Q: A cysteine in a loop stands out in this mostly helical site on a bacterial NifU C-terminal domain-containing protein, from the NIF system for FeS cluster assembly. The binder is an antibody Fv.

Target: MYEEIEAVLDEHVRPLLRTHGGDMEIVEVKDGVVRFKLKGKCAGCPAADLTTEELIQTTLMEHLPQIKQAILVQDISDELLNEARTILKMLHGG

Starting design: VH: QVQLVQSGAEVKKPGASVKVSCKASGYTFTRSDIHWVRQAPGQGLEWMGRIFPLNSITKYAPRLQDRVTMTRDTSTSTVYMELSSLRSEDTAVYYCARPGNSDPDIAYWGQGTTVTVSS VL: DVVMTQSPLSLPVTLGQPASISCKSSQSLQIFLGFSLLNWFQQRPGQSPRRLIYETSKRSSGVPDRFSGSGSGTDFTLKISRVEAEDVGVYYCMQSLKSPYTFGQGTRLEIK

The predicted pose of the binder on its target:
């Protein structure tokens, strides 16, 4: 866990999550990729979770140039998460 | 108590540069962004950019990115905003601002620094 | 850039009466269900801006409860339930979802 990554998350991300009854934790940081879990109320909705993934990724990359990607890791299957990502890209045109 | 105290008013000629300081106190300086927002006389607010003092990484408004530079000095808990190649339309009050204690949105504002650009 | 459009731009109000200011964004500001990154600031004559509302509806510390914010997605409203003399000034909405952060044009509130 990098001190810089935690500082950015504590300042820009965790306050928003906690307002909605959620939180997050870093699972690993490797080769500029941050893998994380959502906790509490944020953890159960794949579409809301993936909107949150996009926010976390953008926030980290804008503050820490060494960060290349943020990836949500959840107890739900990777197949379900990947399917939700596909749907969200189709809805957002990208 | 969070405070942002800015340097005093400046009068500049077109083509010069100005460097405005913002001294922070009452919180951990390196953990919060510092934003700069300006306001031309009788006009609205314009976000200029922000600096993350922990690592000096900046994000600038695209309209200003060729002329604005933000830096910090952690030993004095001070952020600087420098605007180069000044024009009369750069006449404004320049504010530094910081996020809230429990949220990431701009909340605390400096007192403002008037910069006047005239020939 | 996200364009923020306020209406009205000028708002004369009788003391003690309600006031309402609209702010519309050119794209959705929503990040969670019913939660949007929309802020309201008050600027009294000769002063720095003061934050009133963040996250659409949350009042900043020290802001009287006669100020309330509402809305979602692209349509937002600031309401003052009973305008007082100290409320004279210019009110700005601001989005903080996408860089560059952008403000509305401002609404000048005056006592008539």
């Amino acid at each position: 866990m990098y001190e810089e990554i935690e500082a950015v998350l504590d300042e820009h991300v965790r306050p928003l999550l906690r307002t909605h009854g959620g939180d997050m934790e870093i699972v690993e940081v490797k080769d500029g990729v941050v893998r994380f879990k959502l906790k509490g109320k944020c953890a159960g909705c794949p579409a809301a979770d993936l909107t949150t993934e996009e926010l976390i990724q953008t926030t980290l990359m804008e503050h820490l140039p060494q960060i290349k990607q943020a990836i949500l890791v959840q107890d739900i299957s990777d197949e379900l998460l990947n399917e939700a990502r596909t749907i969200l890209k189709m809805l957002h045109g990208g | 108590q969070v405070q942002l105290v800015q340097s005093g008013a400046e009068v500049k000629k077109p083509g010069a540069s100005v460097k405005v300081s913002c001294k922070a106190s009452g919180y951990t300086f390196t953990r919060s962004d510092i934003h700069w927002v300006r306001q031309a006389p009788g006009q609205g607010l314009e976000w200029m950019g922000r600096i993350f003092p922990l690592n000096s990484i900046t994000k600038y408004a695209p309209r200003l990115q060729d002329r604005v530079t933000m830096t910090r000095d952690t030993s004095t808990s001070t952020v600087y905003m420098e605007l180069s190649s000044l024009r009369s339309e750069d006449t404004a009050v320049y504010y530094c601002a910081r996020p809230g204690n429990s949220d990431p949105d701009i909340a605390y504002w400096g007192q403002g620094t008037t910069v006047t650009v005239s020939s | 850039d996200v364009v923020m459009t306020q209406s009205p731009l000028s708002l004369p109000v009788t003391l003690g009466q309600p006031a309402s200011i609209s702010c519309k964004s050119s794209q959705s500001l929503q990040i969670f269900l019913g939660f949007s990154l929309l802020n309201w600031f008050q600027q009294r004559p000769g002063q720095s801006p003061r934050r009133l509302i963040y996250e659409t509806s949350k009042r900043s510390s020290g802001v009287p409860d006669r100020f309330s914010g509402s809305g979602s997605g692209t349509d937002f409203t600031l309401k003052i339930s009973r305008v007082e003399a100290e409320d004279v000034g210019v009110y700005y909405c601001m989005q903080s979802l996408k860089s560059p952060y952008t403000f509305g044009q401002g609404t000048r509130l005056e006592i008539k």

How should I read the comparisons?

A: Structures and binding outcomes alike are computed predictions, with nothing measured. H: and L: mark the binder's heavy and light chains, and unprefixed residues are the target's. Numbering is sequential along each chain and follows no antibody scheme. Each trial edits the current lead, initially the starting design.

Q: What does H:Arg50Pro do to the strength of the complex?

A: Weakens it, in the prediction. H:Arg50, in CDR-H2, hydrogen-bonds to the backbone of Glu62 and rests against His63. Proline has neither that reach nor a hydrogen-bond donor, a plausible cause, though the variant has no reliable pose to inspect.

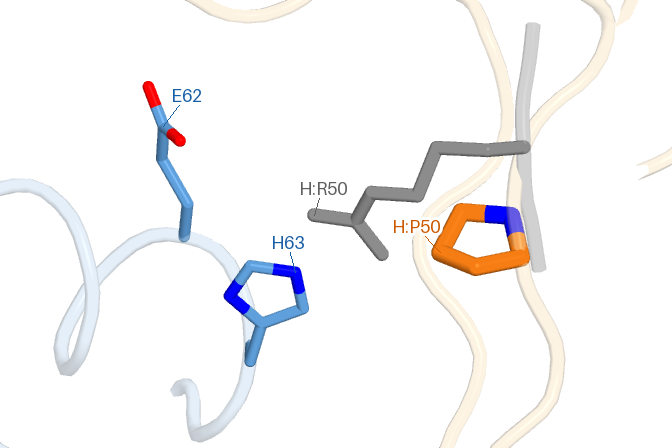
H:Arg50Pro beside Glu62 and His63, with the old side chain gray, the new one orange and target residues blue. Here and below, any dashes link polar atoms that lie close in one sampled model; the discussion ignores those that don't recur across predictions.

Q: If we swap in L:Phe35Leu, does the binder hold onto the target any differently?

A: Yes, it is predicted to hold on better, and this becomes the current lead. In CDR-L1, the phenylalanine lies against Leu16 and His20, while leucine keeps only Leu16. A smaller hydrophobic side chain may fit more comfortably, but the contacts alone don't explain the gain.

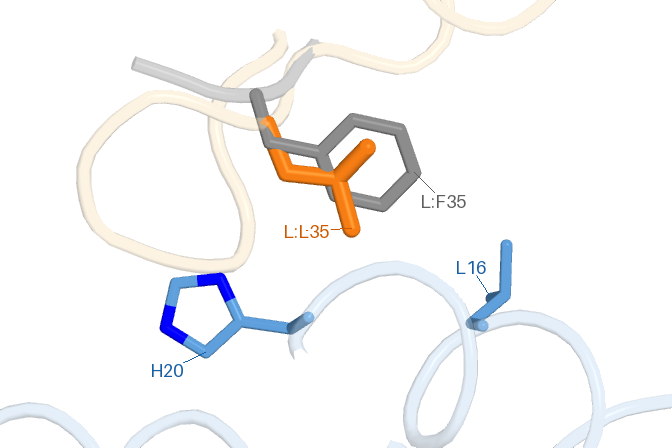
L:Phe35Leu with Leu16 and His20.

Q: Tell me plainly whether H:Pro104Ser helps or harms binding.

A: It harms predicted binding badly. H:Pro104, in CDR-H3, sits against His12 and Leu16, and with serine no dependable pose emerges. A small polar residue probably gives up both proline's nonpolar surface and its restraint on the loop.

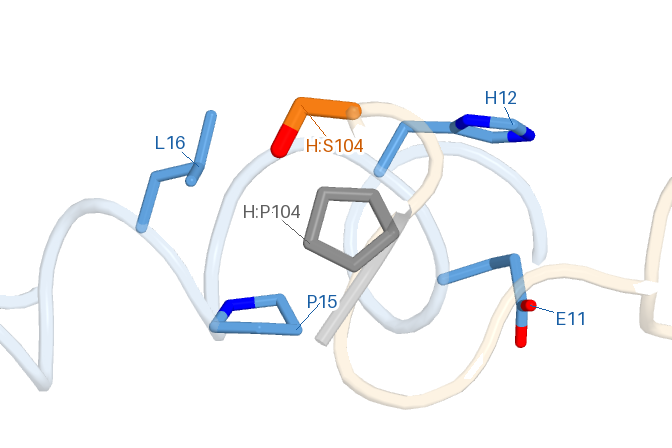
H:Pro104Ser laid onto the current lead's pose, with Glu11, His12, Pro15 and Leu16.

Q: Does H:Pro104Phe represent an improvement in binding?

A: No, a large predicted regression, again without a trustworthy pose. Phenylalanine offers plenty of nonpolar surface, so hydrophobicity alone seems insufficient beside His12 and Leu16. Both replacements point to proline's compact shape or rigid backbone as what matters.

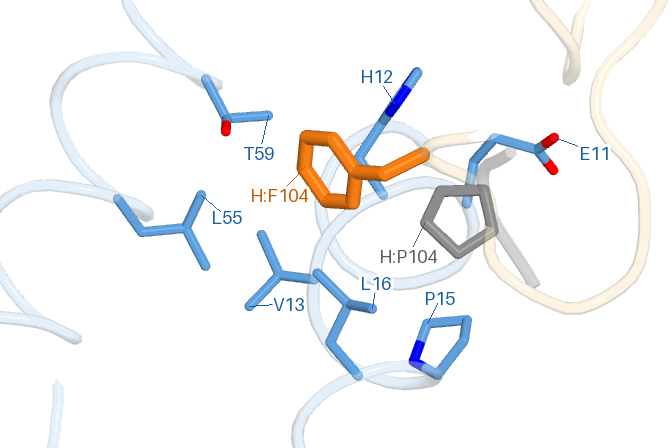
H:Pro104Phe laid onto the current lead's pose, among target residues including His12, Leu16 and Leu55.

Q: What does L:Leu37Phe do to the strength of the complex?

A: It greatly weakens the modelled complex. L:Leu37, in CDR-L1, only grazes Leu16, and the variant cannot be placed with confidence. Losing so faint a contact hardly explains the drop; the larger ring may crowd its neighbours.

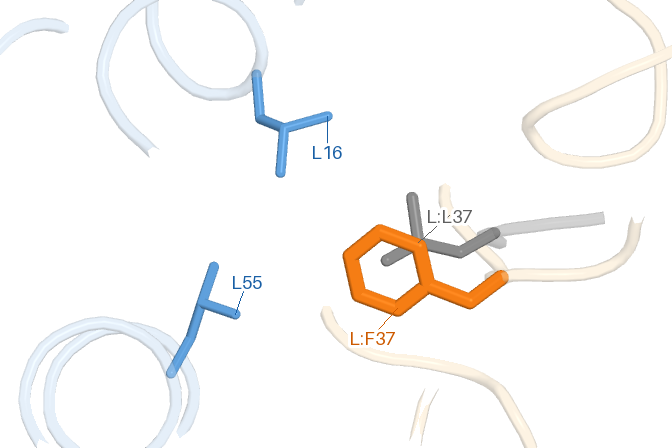
L:Leu37Phe with Leu16 and Leu55.

Q: With H:Arg50Leu, does the binder hold on any differently?

A: Yes, it is predicted to lose much of its hold, and its pose is uncertain. Leucine could in principle lean on His63, but its side chain cannot donate arginine's hydrogen bond to Glu62, a shortcoming it shares with proline.

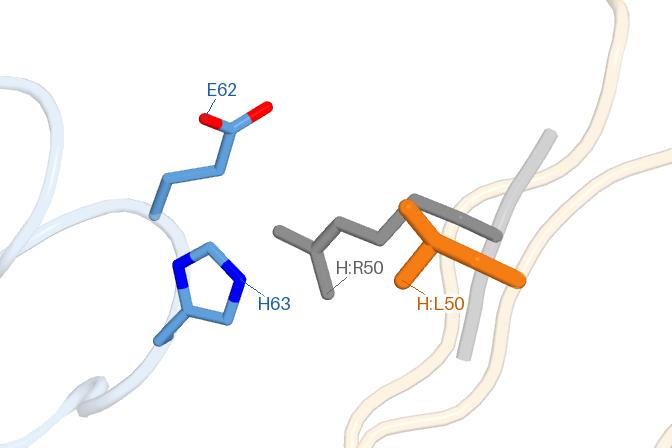
H:Arg50Leu with Glu62 and His63.

Q: Does L:Leu33Phe help or harm binding?

A: It helps, as computed, and is carried into the current lead. This CDR-L1 leucine merely brushes His20, whereas phenylalanine settles against His20, Ala48 and the loop residue Cys42. The broad, flat ring appears to cover surface that leucine cannot reach.

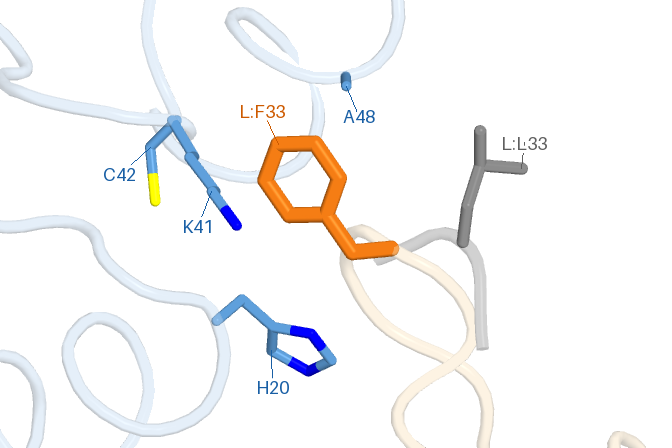
L:Leu33Phe with His20, Lys41, Cys42 and Ala48.

Q: Is H:Arg50Ser an improvement?

A: No, a predicted regression. Serine makes no lasting contact with the target, so arginine's hold on Glu62 and His63 goes, although H:Arg31 gains contact with Glu11. Serine can hydrogen-bond but is probably too short. Together, the replacements suggest this position needs both length and a donor.

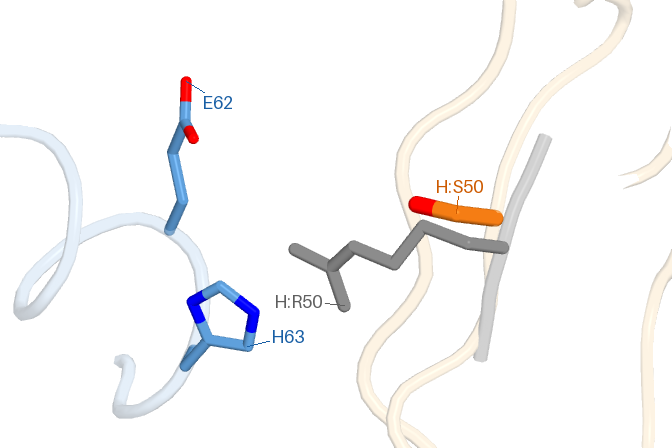
H:Arg50Ser with Glu62 and His63.

Q: What does H:Pro99His do to the strength of the complex?

A: Strengthens it in the prediction, so it joins the current lead. In CDR-H3, the proline scarcely reaches Glu11; histidine presses against it and forms a hydrogen bond. A donor suits that carboxylate, which may explain the gain. Elsewhere, H:Arg31 picks up packing with Glu11 and L:Phe33 adds a backbone hydrogen bond to His20, while H:Ile57 parts from His63.

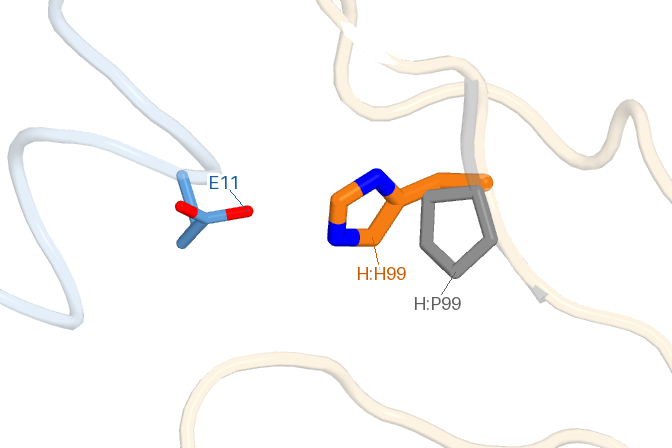
H:Pro99His with Glu11.

Q: If we swap in H:Arg31His, does the hold change?

A: Yes, the binder is expected to lose hold. H:Arg31, in CDR-H1, lies along Ala7 and Glu11 and forms salt bridges with Asp10 and Glu11. Histidine, shorter and mostly neutral, keeps only Ala7 and seems a poorer match for this acidic patch. The backbone hydrogen bond between L:Phe33 and His20 also goes, while H:Ile57 regains His63.

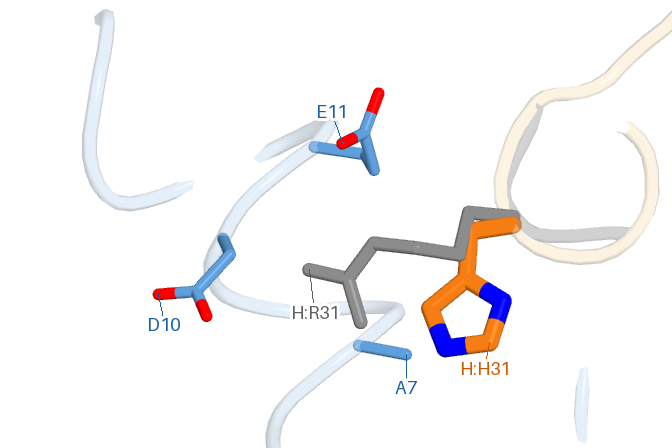
H:Arg31His with Ala7, Asp10 and Glu11.

Q: Tell me plainly whether H:Ser102Ala helps or harms.

A: Neither, really: predicted binding is about the same, and the current lead keeps serine. Either residue at this CDR-H3 position only skims Pro15, so the hydroxyl appears to contribute little.

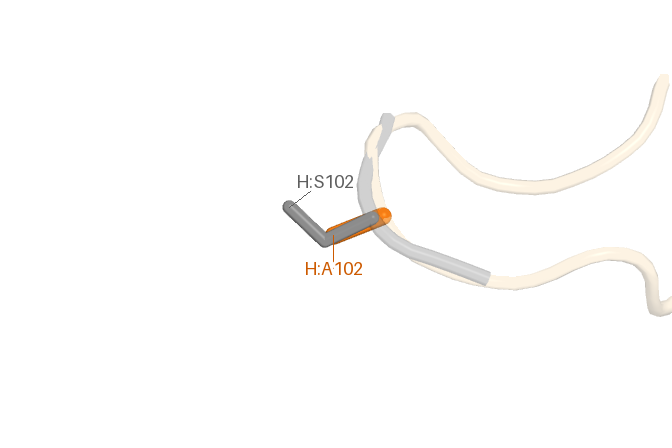
H:Ser102Ala, with no target residue near enough to be drawn.

Q: Does H:Phe52Ile improve binding to the target?

A: No, it is a large regression in the prediction. The ring of H:Phe52, in CDR-H2, nestles against Val8 and His63, and the isoleucine variant has no convincing pose. Isoleucine is also hydrophobic, but its branched shape presumably cannot replace a flat aromatic face.

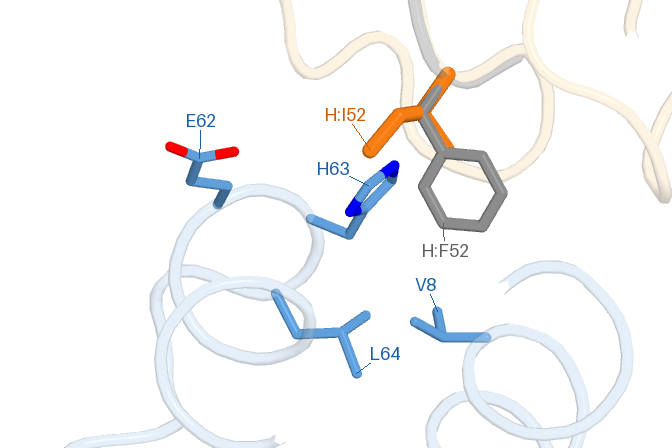
H:Phe52Ile laid onto the current lead's pose, with Val8, Glu62, His63 and Leu64.

Q: What does L:Phe33Arg do to the strength of the complex?

A: Weakens it, as modelled. Arginine retains the backbone hydrogen bond to His20 but loses the ring's packing against His20, Cys42, Cys45 and Ala48. Nearby, L:Phe32 trades Leu55 for His20 and L:Ile31 takes up Leu55, while H:Arg50 exchanges its bond to the Glu62 backbone for a salt bridge with that residue. The largely nonpolar patch seems to prefer a ring to either a charged chain or the smaller leucine.

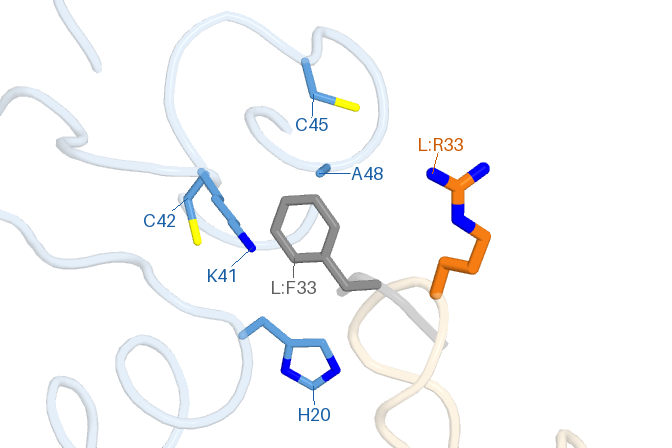
L:Phe33Arg with His20, Lys41, Cys42, Cys45 and Ala48.

Q: Does the H:Arg31Asn variant hold onto the target any differently?

A: Yes, its computed hold is weaker. Asparagine still touches Glu11 but gives up Ala7 and the salt bridges to Asp10 and Glu11. As with histidine, polarity apparently cannot stand in for a long, positively charged side chain.

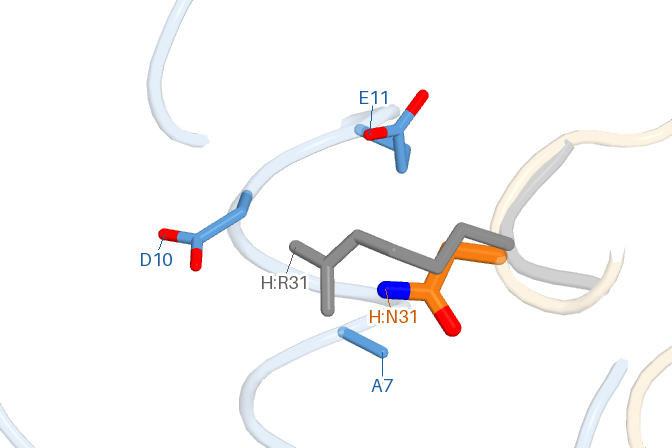
H:Arg31Asn with Ala7, Asp10 and Glu11.

Q: Does L:Glu55Phe help or harm?

A: Neither, by the prediction, so the glutamate stays. In CDR-L2 it rests on Leu16 and hydrogen-bonds to Thr19; phenylalanine lies against both without that bond. L:Ile31 gains contact with Leu16, and L:Leu35 with Thr19. Meanwhile H:Arg31 loses its packing with Glu11, and H:Arg50 leaves His63 and switches from the Glu62 backbone to a salt bridge with its side chain. Gains and losses may roughly cancel.

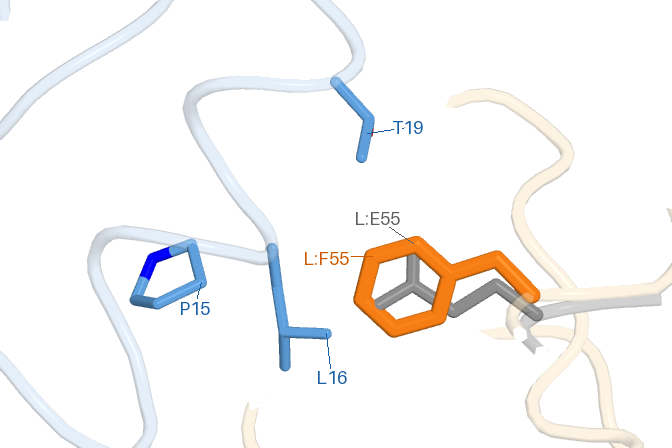
L:Glu55Phe with Pro15, Leu16 and Thr19.

Q: Which design ranks best overall?

A: The one carrying L:Phe35Leu/L:Leu33Phe/H:Pro99His. Its predicted binding is far better than the starting design's, with moderate confidence in the modelled interface.

Final design: VH: QVQLVQSGAEVKKPGASVKVSCKASGYTFTRSDIHWVRQAPGQGLEWMGRIFPLNSITKYAPRLQDRVTMTRDTSTSTVYMELSSLRSEDTAVYYCARHGNSDPDIAYWGQGTTVTVSS VL: DVVMTQSPLSLPVTLGQPASISCKSSQSLQIFFGLSLLNWFQQRPGQSPRRLIYETSKRSSGVPDRFSGSGSGTDFTLKISRVEAEDVGVYYCMQSLKSPYTFGQGTRLEIK

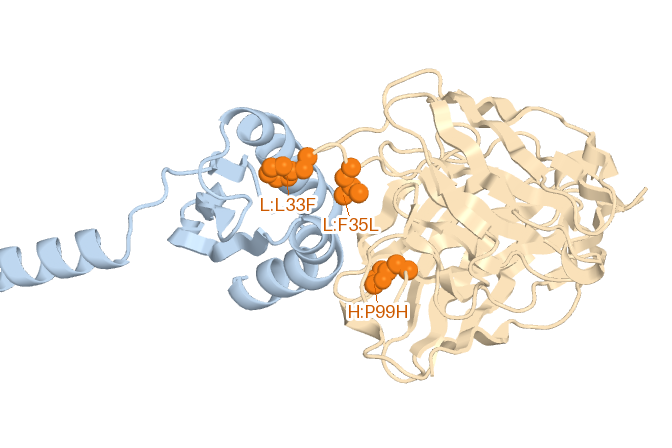
The whole final complex, with the target pale blue, the binder pale orange and side chains that differ from the start as orange spheres.

Q: What does this target want from a binder?

A: At the acidic Asp10 and Glu11, the predictions favor a long positive side chain, H:Arg31, with the hydrogen-bonding H:His99 also meeting Glu11. Around Glu62 and His63, they favor the reach and donor of H:Arg50 and the ring of H:Phe52. Compact nonpolar residues, H:Pro104 and L:Leu35, suit Leu16, and the aromatic L:Phe33 suits His20 and the loop cysteines. H:Asp33 hydrogen-bonds to His12 and His63, and L:Phe32 covers a leucine-rich patch, but no trial tests them.

H:Ser102 and L:Glu55 each tolerate the replacement tried. The predictions argue against added bulk at L:Leu37, replacing H:Pro104, shortening H:Arg31 or H:Arg50 to an uncharged residue, and giving up the ring of H:Phe52 or L:Phe33.